Review of a minibinder against a Nitrososphaera output domain-containing protein

The starting design is a helical minibinder of 64 residues that rests its second and third helices against a largely helical surface of the target, an output domain-containing protein from Nitrososphaera.

Target sequence: MFVSLYSDTPPMESKPHRGQRRQQQAIADAILANIKEIFGWNVYDMMTRKIMENYLNNKIDIRTAIVEHPAVFERAFIGLIGPLGEKFLADVCEKVQSELDLDQSTRYSKAGDLAKYIRTASNSSSAA

Starting binder sequence: MNEFYRRLAELDLTDEEIFDAIIEYLDAKIAEAERRGKPYSDEEMFELYREGAEAYDEILARKA

From binder helix 2, Phe19 lies against target Met46, Met47, Lys50 and Leu80. Binder Glu16 and Asp20 form salt bridges with target Lys50, and Glu16 also touches target Met46 and sits near the like charge of target Glu53.

Along binder helix 3, Asp42 pairs with target Lys87, Met45 meets target Leu84 and Lys87, and Phe46 rests on target Phe88 and Asp91. Binder Tyr49 nestles among target Phe39, Leu84 and Phe88 and hydrogen-bonds to the backbone of target Ile81. Farther along, binder Ala53 touches target Phe39, while binder Tyr56, Asp57 and Leu60 gather around target Asn42.

All structures and effects on binding here are a prediction model's judgments, and none is measured. Each variant mutates the incumbent, the best binder so far, and is compared with it.

1. Tyr56Phe leaves predicted affinity about the same. On binder helix 3, the tyrosine lies against target Asn42 and Val43. Phenylalanine keeps both contacts and also reaches target Met46, which suggests that the ring does the work and the hydroxyl adds little. The starting design remains the incumbent.

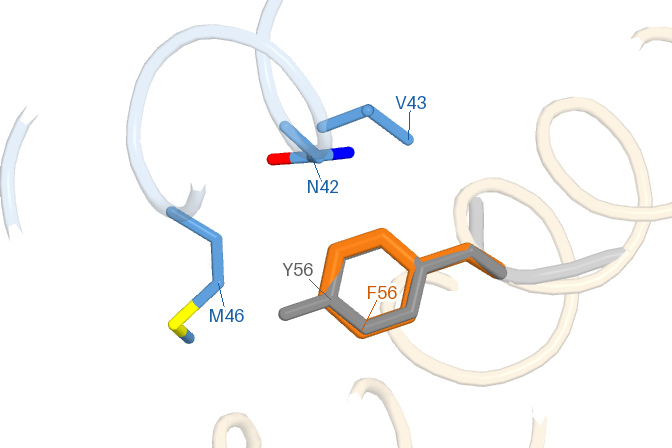
Tyr56Phe is shown with the old side chain in gray, the new one in orange, and target Asn42, Val43 and Met46 in blue. Throughout, dashed lines are the polar contacts of just the one model drawn; the text counts only contacts that most of the models share.

2. Phe46Lys is predicted to strengthen binding. The original ring on binder helix 3 touches both aromatic Phe88 and acidic Asp91 of the target. Lysine stays against Phe88 and forms a salt bridge with Asp91. It probably suits this mixed surface because its hydrocarbon stem can pack while its tip answers the negative charge. The mutation is carried forward.

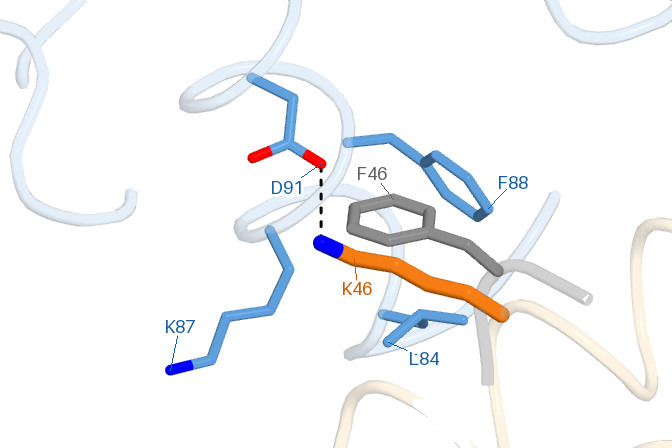
Phe46Lys appears beside target Leu84, Lys87, Phe88 and Asp91.

3. Leu60Ile makes no appreciable difference to predicted binding. Either isomer, near the end of binder helix 3, leans on target Asn42, so this contact seems indifferent to where the side chain branches. Binder Ala53 also recovers its starting contact with target Phe39, without evident benefit. The incumbent keeps Leu60.

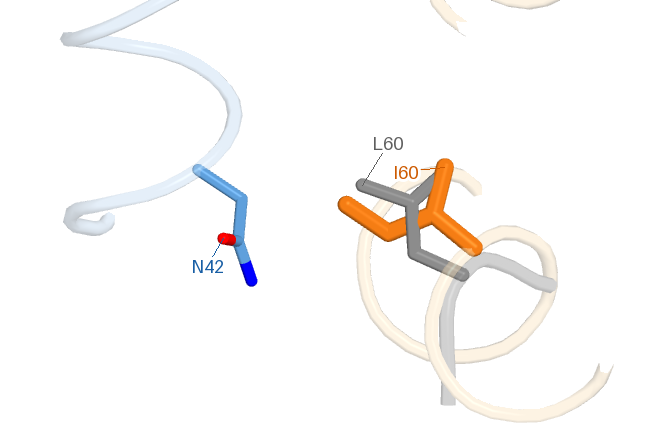
Leu60Ile is drawn with target Asn42.

4. With Tyr56Trp, predicted affinity decreases sharply. The binder's tyrosine has a defined seat on target Asn42 and Val43, whereas the tryptophan variant cannot be placed reliably. The double ring may be too bulky for the site, but there are no trustworthy new contacts to check that idea against. The mutation is dropped.

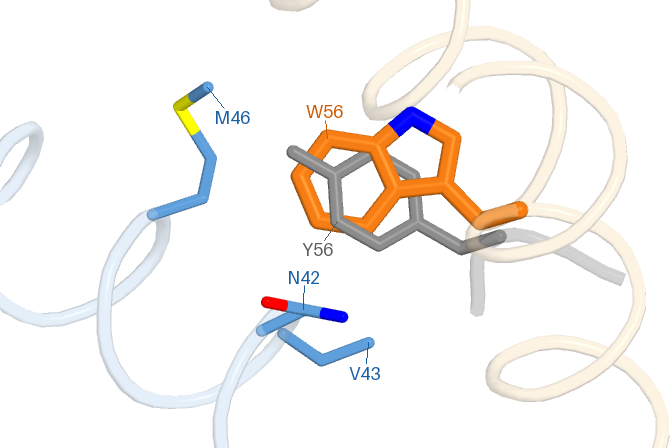
Tyr56Trp is shown with target Asn42, Val43 and Met46.

5. Glu16Leu is predicted to weaken binding. Leucine on binder helix 2 still touches target Met46 and escapes the like charge of target Glu53, but the salt bridge to target Lys50 gives way to simple packing. Neighboring binder Asp15 picks up a contact with target Met46 and a salt bridge with target Arg49, which do not make up the difference. A plausible reading is that this charged patch prefers a side chain capable of some polar interaction. Glu16 stays.

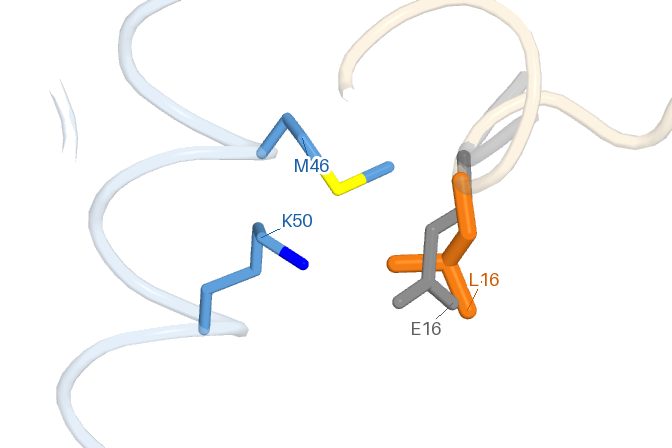
Glu16Leu is seen alongside target Met46 and Lys50.

6. Predicted affinity is essentially unchanged by Arg6Glu. The position lies on binder helix 1, where neither arginine nor glutamate makes a lasting contact with the target. That probably explains why even a charge reversal is tolerated. The incumbent stands.

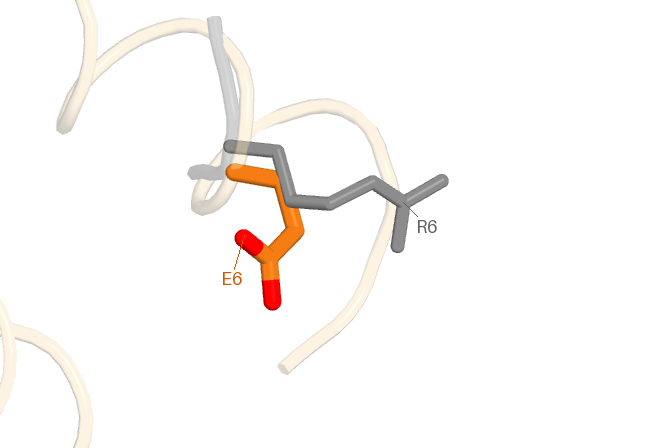
Arg6Glu is shown with no target residue near enough to draw.

7. Asp57Arg decreases predicted affinity. Aspartate on binder helix 3 hydrogen-bonds to target Asn42, while the much longer arginine only grazes it. Losing that bond is the likely cost, and added contacts from binder Ala53 to target Phe39 and from binder Tyr56 to target Met46 do not offset it. Asp57 is retained.

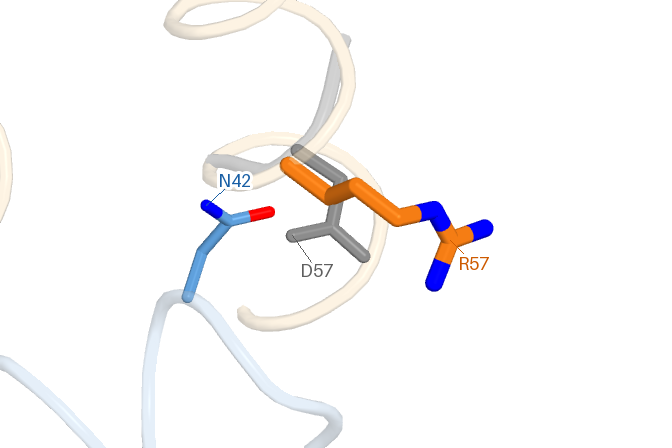
Asp57Arg appears next to target Asn42.

8. Phe19Tyr is predicted to weaken binding greatly. On binder helix 2, tyrosine keeps the contacts with target Met46, Met47 and Lys50 but loses target Leu80. The added hydroxyl is probably unwelcome in this mostly nonpolar site, where it would shed water without finding a bonding partner. Binder Glu16 gains packing against target Lys50, as does binder Ala53 against target Phe39, but the incumbent remains well ahead.

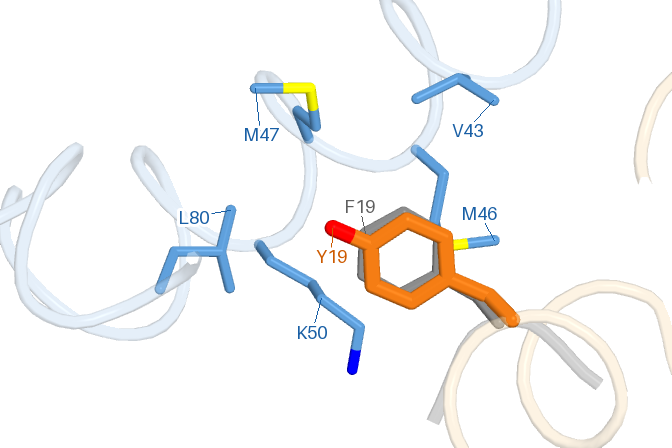
Phe19Tyr is drawn among target Val43, Met46, Met47, Lys50 and Leu80.

9. Tyr56Asn brings a large decrease in predicted affinity. The small polar side chain still reaches target Val43 but no longer covers target Asn42. Elsewhere, binder Phe19 gains target Val43, binder Ala53 gains target Phe39, and binder Glu16 is no longer close to target Glu53, none of which rescues the variant. Taken with the phenylalanine and tryptophan results, this suggests that binder position 56 wants a single aromatic ring. Tyrosine stays.

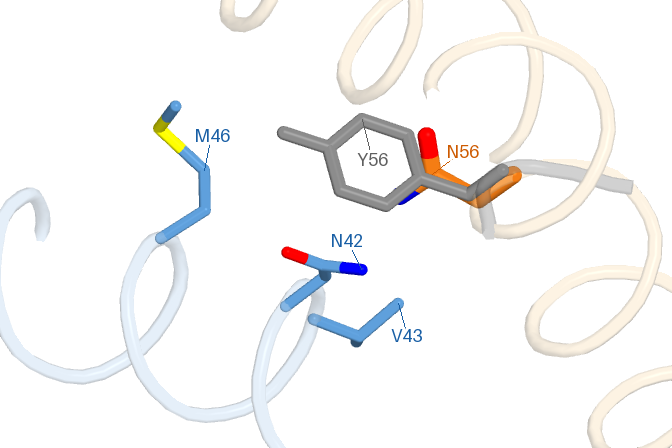
Tyr56Asn is pictured with target Asn42, Val43 and Met46.

10. With Met45Lys, predicted affinity increases. In the incumbent, this methionine on binder helix 3 rests on target Leu84, and lysine does the same. The new contacts arise elsewhere, between binder Lys46 and target Lys87 and between binder Ala53 and target Phe39. The helix may settle a little differently, though the mutated residue's own contacts do not explain the gain. Lys45 joins Lys46 in the incumbent.

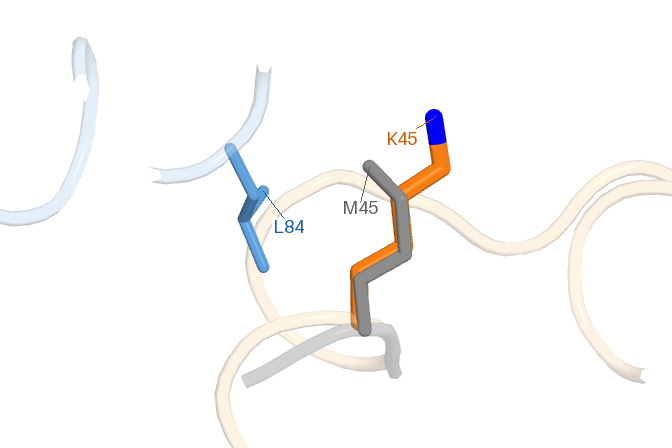
Met45Lys is shown beside target Leu84.

11. Asp27Tyr is neutral for predicted binding. Aspartate on binder helix 2 scarcely reaches target Ile81. Tyrosine lies across Ile81 and the adjoining target loop residue Gly82, and hydrogen-bonds to the Gly82 backbone. The contacts do not reveal why this broader footprint brings no advantage, and the mutation is not kept.

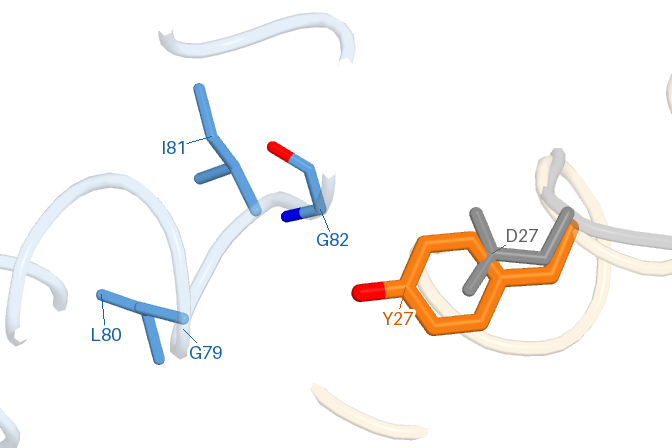
Asp27Tyr appears with target Gly79, Leu80, Ile81 and Gly82.

12. Phe19Tyr, now made in the incumbent carrying both new lysines, again decreases predicted affinity steeply. As before, the ring holds on to target Met46, Met47 and Lys50 and loses target Leu80. The repeat supports the inference that the hydroxyl is a local misfit, whichever of the two residues occupies binder position 45. Phe19 is retained.

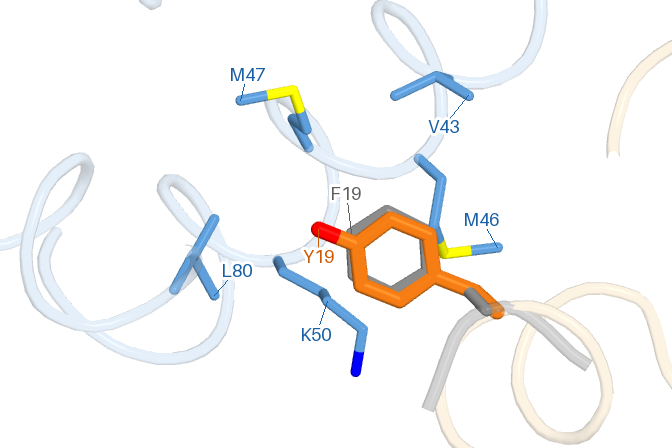
Phe19Tyr is shown with target Val43, Met46, Met47, Lys50 and Leu80.

13. Asp27Gln increases predicted affinity. Where the binder's aspartate only brushes target Ile81, glutamine forms a hydrogen bond to that residue's backbone. It is one carbon longer, and its amide can donate to a backbone carbonyl as a carboxylate cannot. Tyrosine also removes the charge and bonds to the backbone, without a gain, so the benefit probably depends on glutamine's particular reach and geometry. This variant becomes the incumbent.

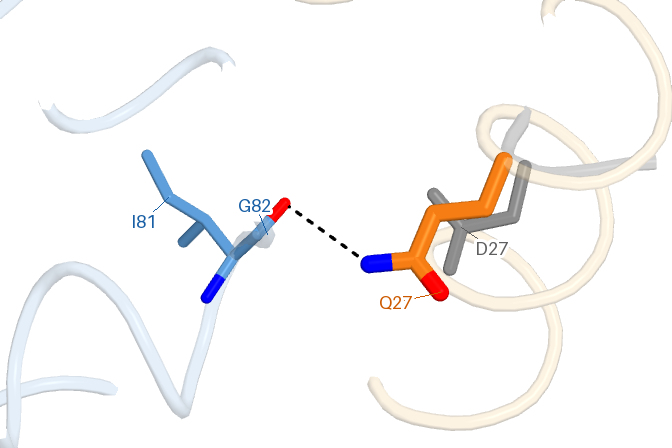
Asp27Gln is drawn next to target Ile81 and Gly82.

14. Ile23Val holds predicted affinity about level. Isoleucine on binder helix 2 sits against target Ile81 in the incumbent, and valine preserves that nonpolar contact despite being a carbon smaller. The extra carbon appears dispensable, but with nothing gained, Ile23 stays.

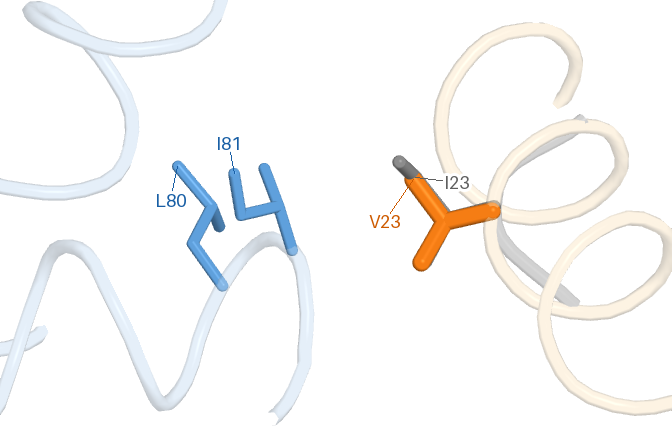
Ile23Val is seen with target Leu80 and Ile81.

15. Glu16Tyr is predicted neither to strengthen nor to weaken binding appreciably. The salt bridge to target Lys50 goes, but tyrosine lies along target Met46, Lys50 and Glu53 and replaces the like-charge encounter with a hydrogen bond to Glu53. Binder Asp15 again touches target Met46 and pairs with target Arg49. Because that also happens with leucine, tyrosine's hydrogen bond and wider packing are the likelier reasons it breaks even. The incumbent keeps Glu16.

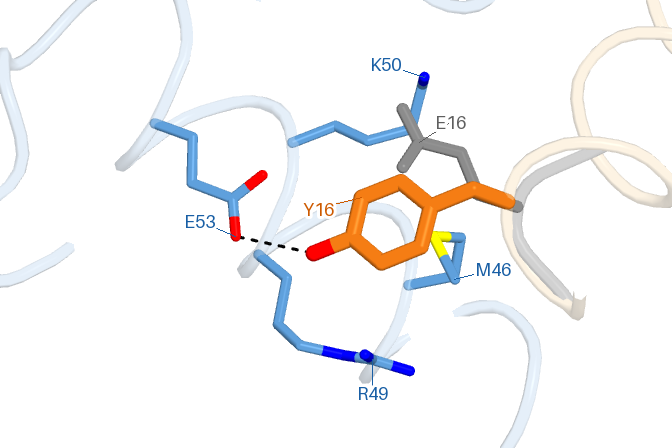
Glu16Tyr is pictured beside target Met46, Arg49, Lys50 and Glu53.

16. Asp15Pro has little effect on predicted affinity. Both residues make only glancing contact with target Met46. Proline often disrupts helices, but it is probably tolerated here because the position is near the start of binder helix 2. The mutation is not adopted.

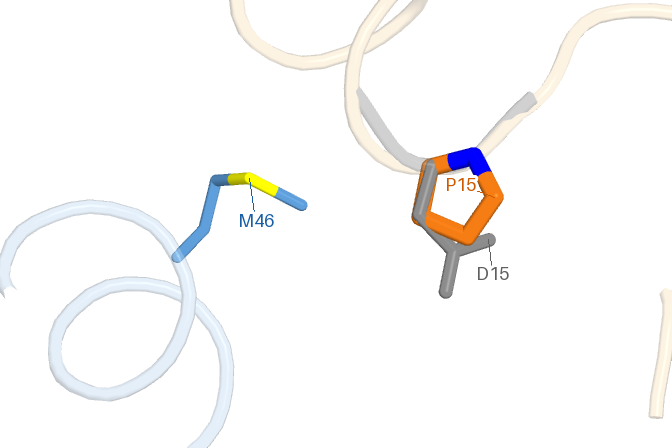
Asp15Pro is shown near target Met46.

The best design overall is variant 13, which carries Asp27Gln + Met45Lys + Phe46Lys. Its predicted affinity is far higher than that of the starting design, and its interface is modelled with confidence.

Final binder sequence: MNEFYRRLAELDLTDEEIFDAIIEYLQAKIAEAERRGKPYSDEEKKELYREGAEAYDEILARKA

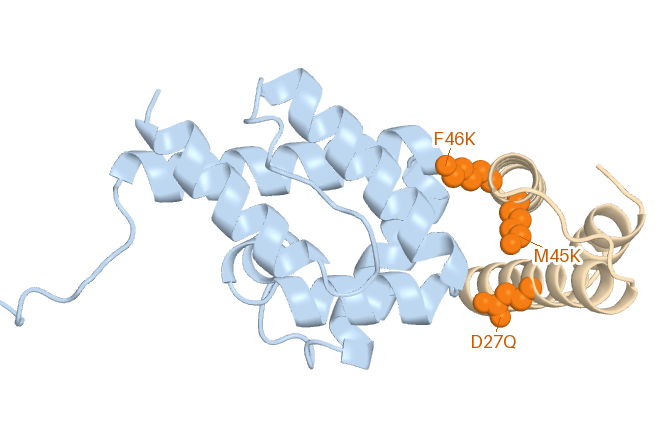
The whole final complex is shown with the target in pale blue, the binder in pale orange, and the side chains of Asp27Gln + Met45Lys + Phe46Lys as orange spheres.

The predictions favor a binder with closely fitted aromatic rings at two positions. Binder position 19 wants phenylalanine against target Met46, Met47, Lys50 and Leu80, and position 56 wants tyrosine or phenylalanine over target Asn42 and Val43. Binder Tyr49 contacts target Ile81, Leu84 and Phe88 in the final model and looks central, although no variant tests it. The salt bridges from binder Asp20 to target Lys50 and from binder Asp42 to target Lys87 are likewise untested.

Around those rings, the predicted gains come from polar side chains: lysine at binder position 46 to pair with target Asp91, glutamine at 27 to reach the backbone of target Ile81, and, for less clear reasons, lysine at 45 beside target Leu84. The models also favor keeping aspartate at 57 for target Asn42, and glutamate or tyrosine at 16 for the charged patch around target Lys50 and Glu53. Binder positions 23 and 60 accept the conservative aliphatic swaps tried, and positions 6 and 15 tolerate more drastic ones. By these predictions, the binder should above all avoid tyrosine at 19 and tryptophan or asparagine at 56, and also leucine at 16 or arginine at 57, each of which gives up a polar bond without forming one of its own.